Side-chain substitutions in a minibinder against peptide deformylase

The target is peptide deformylase from a Planctomycetota bacterium, with the sequence: MPATDAILTYPDPRLRRTAEPVEEVTPELRERVQAMFPLMYEAKGIGLAAPQIGWNKRLFVINVTGEKEDELALINPRILEKGGGTWLMEEGCLSLPGIHGKVRREKRIVVEAEDLDGNVLEIECDGLVARCILHEYDHLDGVLFIDRLSPAKKQSLKRKLRALEERAASAVR

The starting minibinder is: MSIKEDLREFGYRRAERIPEELRLLFIEEIEKLLENVPDSEDGELSEEERKRKKKEFLASIEEIVEEKGIYFRF

Here is the predicted structure of the unmutated complex.
Amino acid sequence: MPATDAILTYPDPRLRRTAEPVEEVTPELRERVQAMFPLMYEAKGIGLAAPQIGWNKRLFVINVTGEKEDELALINPRILEKGGGTWLMEEGCLSLPGIHGKVRREKRIVVEAEDLDGNVLEIECDGLVARCILHEYDHLDGVLFIDRLSPAKKQSLKRKLRALEERAASAVR
Amino acid sequence: MSIKEDLREFGYRRAERIPEELRLLFIEEIEKLLENVPDSEDGELSEEERKRKKKEFLASIEEIVEEKGIYFRF
């Protein structure tokens, strides 16, 4: 992780790119991924994807409980199954401060990924863990949760989204 | 530490991840869940039983979050 980087905010175009696969889990990559956890905690989040820190790689970290042993890093994830029906839940995102809305997602998934040691994991999960993984997975394809909101809800957020856009345009100068 | 106390601490740690304006609401819901948890006559549950109860408690928290429109920063 670059020593001075902060979490990118909408509408930064780096949030809209398709992330590239990780070719090898090196010690340098491991160290950089491990540094994402303290950044996520400081920001009061339960997930953080590499694109959100300007790193165009297919990986993210999550910790829905806040317990150290529940830290999870998923590298090159693939969603193998989606099931358990869907549920509608309010989501926020570190890259969209002050924005939240209801998103419908599957309750249960099976995900395959590599861990920080390069081992292949297969994880079956549901509830908040599954939702967090699906949210972070979207970032790897340049998808933000606002893309999944109803048209009416997105319209109601238009002023807030425009404010973020104007703030970003201002900072370019 | 009693199971009730353990669950309170567990639930309150989740509040740190909740947007500040929603934390009071979340804490109130946690305390309502705890009203149904006995001050155990057997305050020393096995580690396995404590893990099971925490998992059940987390599931109850997920229901509250869904019902009350509370959100996390994913």

All structures and outcomes are computed rather than measured, each effect coming from a comparison of how favorably the predicted interfaces are rated.

The first round makes the substitution F74G, which is predicted to weaken binding. F74, the binder's C-terminal residue, lies among target I46, E91, L128, R131, C132 and H135 and forms a backbone hydrogen bond with target G92. With glycine there is no reliable model of the complex, probably because this site needs a side chain to fill it. The starting design remains the template, the best design so far.

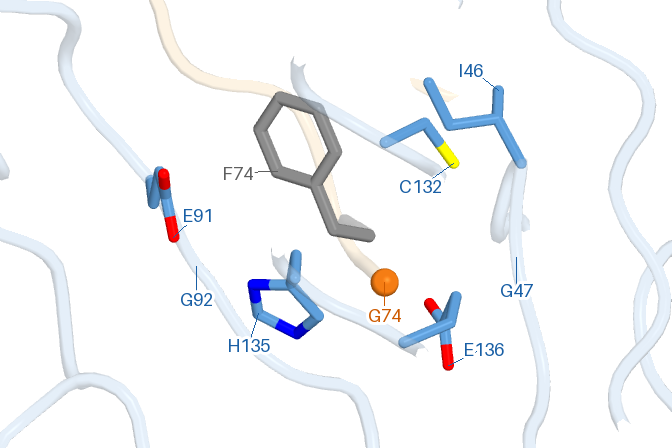
F74G near target I46, E91, C132 and H135, with the old side chain gray, the new one orange and target residues blue. Only one of the repeated predictions is pictured each time, with dashes for its possible hydrogen bonds; some don't hold up in repeat predictions, and the text doesn't count them.

E66K, in the binder's third helix, leaves computed binding essentially unchanged and is not kept. Glutamate and lysine both rest against target W87, which suggests that this contact uses the aliphatic stem of the side chain and is indifferent to its charge.

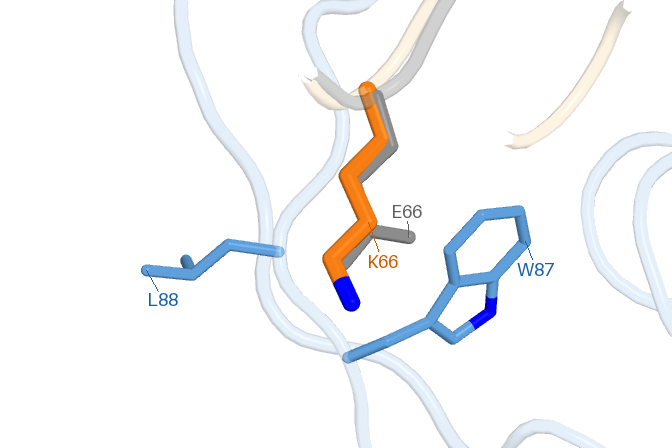
E66K beside target W87 and L88.

R17S/F72V ranks level with the template in the prediction. In the first helix, serine trades the arginine's packing against target Y41 and I46 for a hydrogen bond to the target's K44 backbone. In the C-terminal tail, valine keeps target I46 and the backbone bond to G92 but no longer reaches L128. Binder R14 and L58 pick up target V64, and binder R73 picks up K44, so gains may offset losses. Neither substitution is retained.

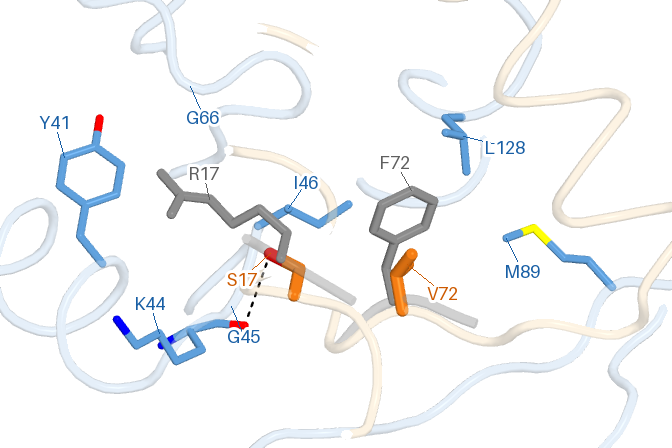
R17S/F72V with target Y41, K44, I46 and L128.

With R13M/F74Y, predicted binding again holds steady, and the template stands. Methionine in the first helix replaces a salt bridge to target E67 with packing against G66 and E67. Tyrosine keeps the terminal phenylalanine's contacts except target L128, while binder E66 shifts from target W87 to M89. Unless the two effects cancel, the salt bridge is dispensable and the terminal site accepts another aromatic ring.

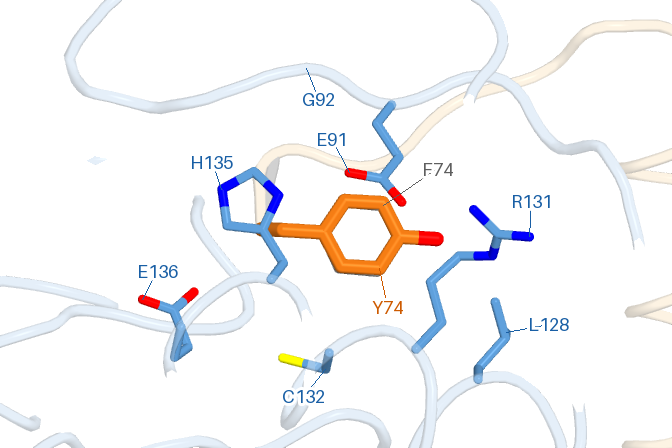
F74Y among target E91, L128, R131, C132 and H135.

R13E comes out ahead in the prediction and becomes the template. The salt bridge to target E67 disappears, and the glutamate only grazes G66, so its own contacts do not explain the gain. Elsewhere, binder E16 forms a salt bridge with target K44 and binder L58 meets V64, while binder R17 leaves Y41. The benefit may come from a small resettling of the helices on the target.

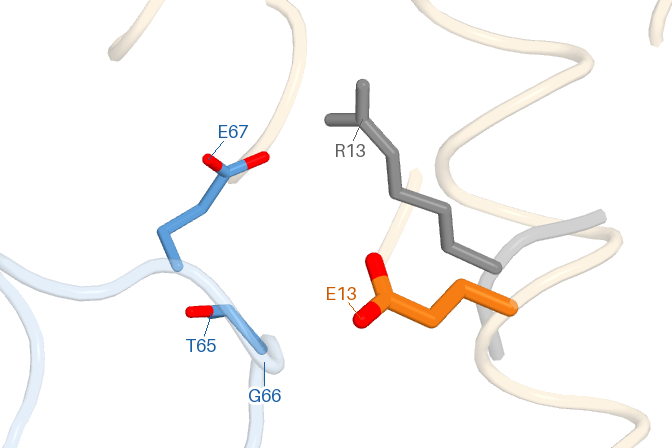
R13E near target T65, G66 and E67.

Computed binding goes down with F10V/K54R. In the template, F10 of the first helix lies against target T65, and K54 of the third pairs with target E67. The variant cannot be placed on the target with confidence. Valine may be too short, or arginine may fit the ion pair poorly, but the effects cannot be separated, and both are discarded.

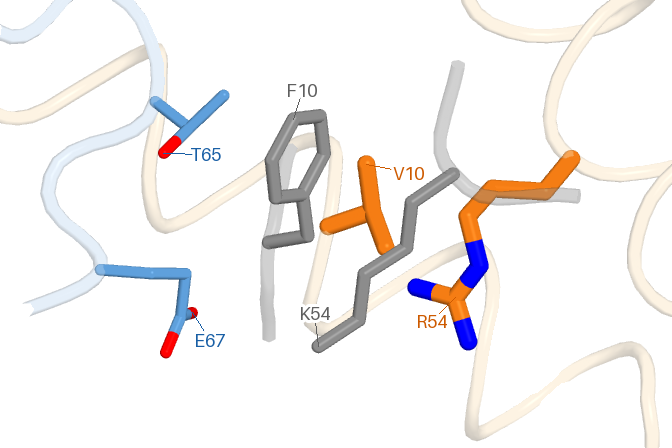
F10V/K54R beside target T65 and E67.

R14K/E47K makes no appreciable difference to the prediction and is set aside. Binder R14 packs against target T65 and donates hydrogen bonds to the V64 and T65 backbone; lysine retains all but the bond to V64. Binder L58 also loses V64, while binder R17 regains Y41. Position 47, in the third helix, has no stable contact with either charge.

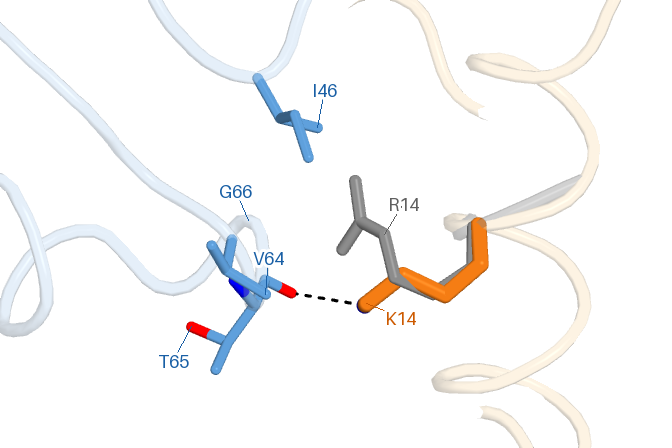
R14K beside target V64, T65 and G66.

F72P is predicted to weaken binding sharply and is dropped. Binder F72 touches target I46 and L128 and shares a backbone hydrogen bond with G92, whereas the proline variant yields no dependable complex. Since valine was tolerated here alongside R17S, losing the aromatic ring is an unlikely cause. Proline lacks an amide hydrogen and restricts the backbone, which may stop the tail from lying extended along the target.

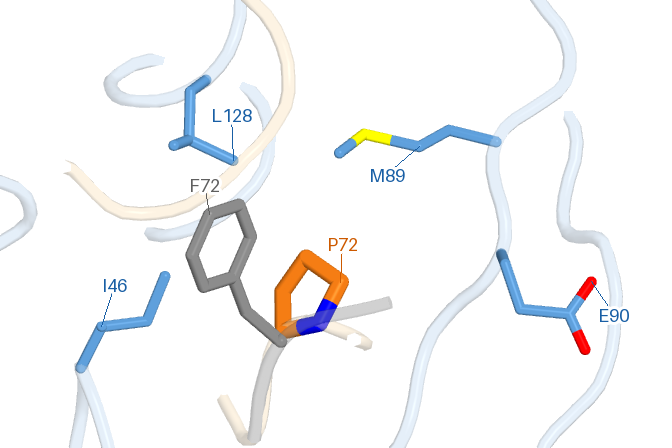
F72P near target I46, M89, E90 and L128.

R17F ranks far higher in predicted binding and is carried forward. The template's arginine hydrogen-bonds to the backbone of target Y41 and touches K44 and I46. Phenylalanine instead lies against Y41, K44 and G45. A tyrosine ring, a lysine stem and a glycine can offer a largely nonpolar surface, which plausibly suits a flat hydrophobic ring better than either arginine or serine.

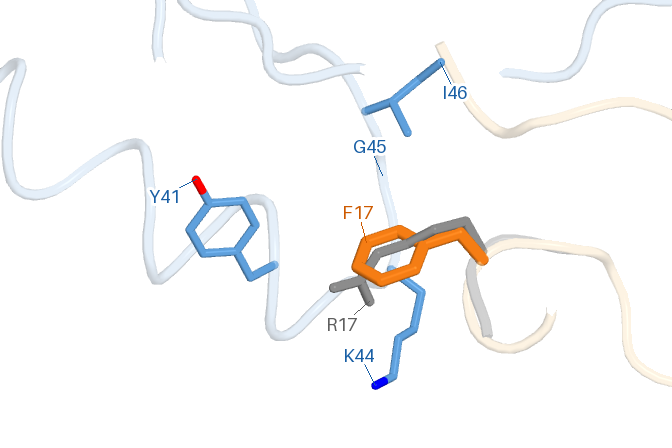
R17F against target Y41, K44, G45 and I46.

V65L/F74M is predicted to strengthen binding further, and the pair joins the template. In the third helix, the longer leucine keeps target M89 and also reaches L128. Methionine gives up L128 but preserves the other terminal contacts, and its backbone adds hydrogen bonds to target L94 and H135. Binder F72 loses its backbone bond to G92, and binder E66 moves from target W87 to M89. A flexible side chain may let the terminus seat more closely while leucine covers L128, although neither substitution can be credited alone.

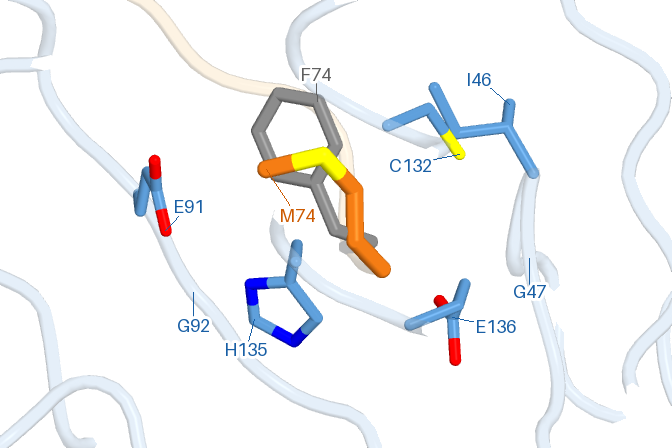
F74M among target I46, E91, G92, C132 and H135.

L58F, in the third helix, neither raises nor lowers computed binding noticeably, so leucine stays. The ring extends the contact with target V64 to T65 and L128, while binder E66 replaces binder E62 against target W87. Touching more of the target evidently need not improve the prediction.

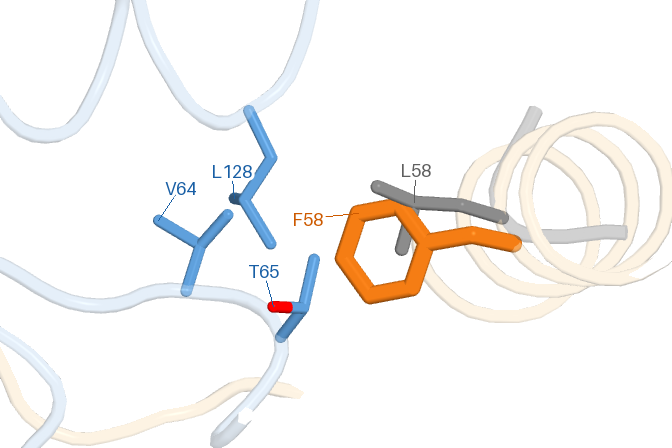
L58F beside target V64, T65 and L128.

K54Y/Y71K falls far behind in the prediction and is rejected. It removes both the salt bridge from binder K54 to target E67 and the ring of Y71, which sits in the tail against target E90, E91, G92 and H100. No trustworthy binding mode emerges. Either loss could be responsible, and placing lysine near the target's glutamates does not rescue the design.

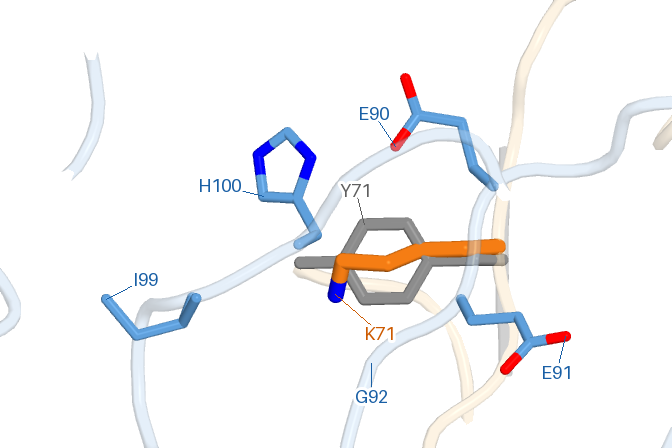
Y71K near target E90, E91, G92 and H100.

With F17D, computed binding drops steeply, and phenylalanine is retained. The ring's packing against target Y41, K44 and G45 shrinks to a marginal contact with K44, despite the complementary charge. Binder R14 also loses its bond to target V64, binder M74 its bond to L94, and binder E66 its contact with M89. This supports the inference that the patch rewards nonpolar coverage.

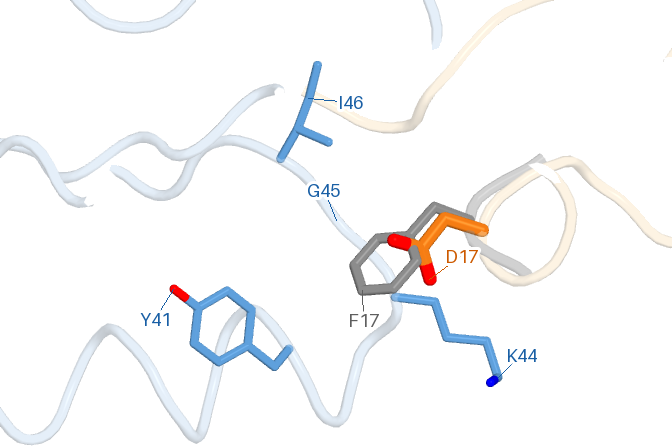
F17D beside target Y41, K44, G45 and I46.

E62R ranks lower in the prediction and is not adopted. Both side chains, projecting from the third helix, touch target W87, G127 and L128, but only glutamate hydrogen-bonds to the L128 backbone. Target L128 lies near the start of a helix, where free amide groups favor an acceptor, a role arginine cannot fill. Binder M74 also loses its bond to target H135, and shifts in the packing of binder L58 and E66 do not compensate.

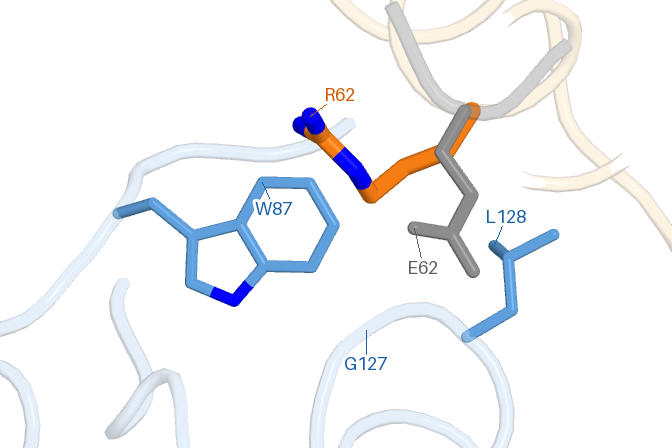
E62R against target W87, G127 and L128.

L24D/L58F comes out even with the template in predicted binding and is left behind. Position 24, in the second helix, has no persistent target contact as either residue. F58 again spans target V64, T65 and L128, and binder F10 gains E67, but binder L65 loses L128 and E66 again replaces E62 at target W87. The larger ring seems mainly to redistribute packing.

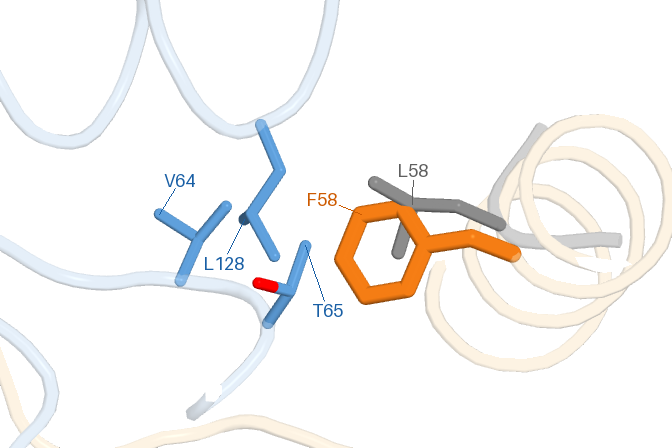
L58F with target V64, T65 and L128.

Predicted binding is about the same after E66Q, which is not kept. Glutamine exchanges the contact with target M89 for one with W87 and a hydrogen bond to the L88 backbone. As with lysine earlier, this position appears to tolerate long polar side chains regardless of charge.

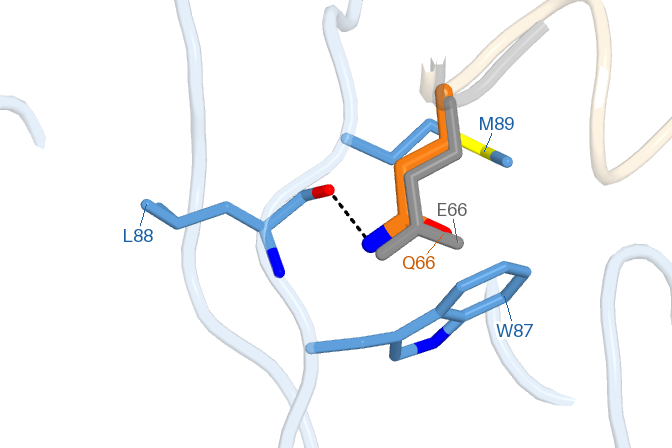
E66Q beside target W87, L88 and M89.

K4R has no clear effect on computed binding, and the template is unchanged. Neither basic residue makes a lasting contact with the target from this position early in the first helix.

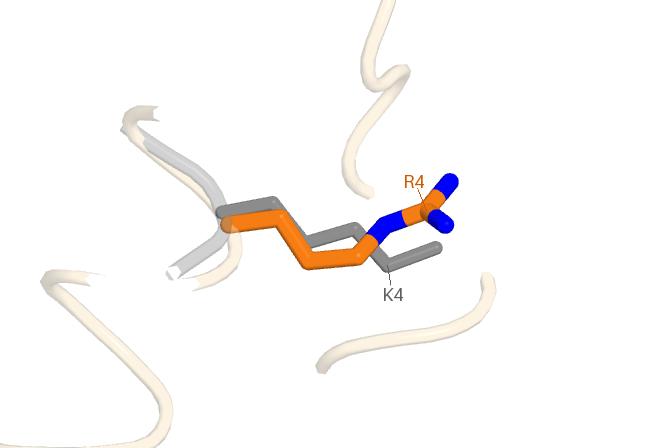
K4R, with no target residue close enough to be drawn.

The best design overall carries R13E/R17F/V65L/F74M, has a confidently modelled interface, and ranks far above the starting design in predicted binding. Its sequence is: MSIKEDLREFGYERAEFIPEELRLLFIEEIEKLLENVPDSEDGELSEEERKRKKKEFLASIEEILEEKGIYFRM

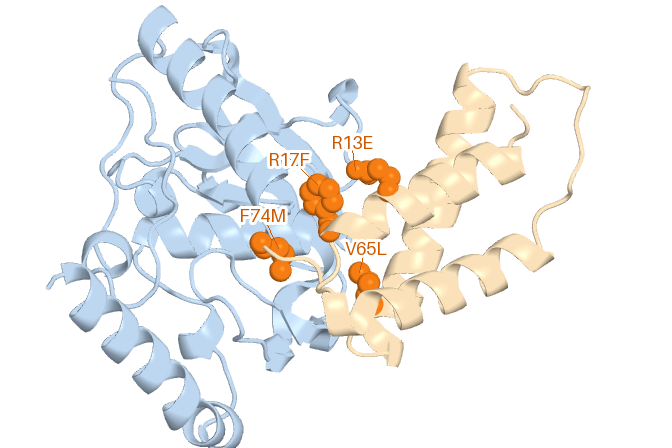
The final complex, with the target pale blue, the binder pale orange and the side chains that differ from the start as orange spheres.

Against this target, the predictions favor a binder tail that makes backbone hydrogen bonds to target I46, G92 and L94 and ends in a substantial, largely nonpolar side chain at position 74. They also favor an aromatic ring at binder position 17 over target Y41, K44 and G45, a hydrogen-bond acceptor at 62 facing the target's L128 backbone, and glutamate over arginine at 13. Leucine at 65 with methionine at 74 is the preferred pairing, and binder F10, K54 and Y71 are best preserved, though all of this last evidence comes from double substitutions. Binder positions 58 and 66 are more forgiving, and 14 accepts lysine. The predictions argue against glycine at 74, proline at 72, aspartate at 17 and arginine at 62.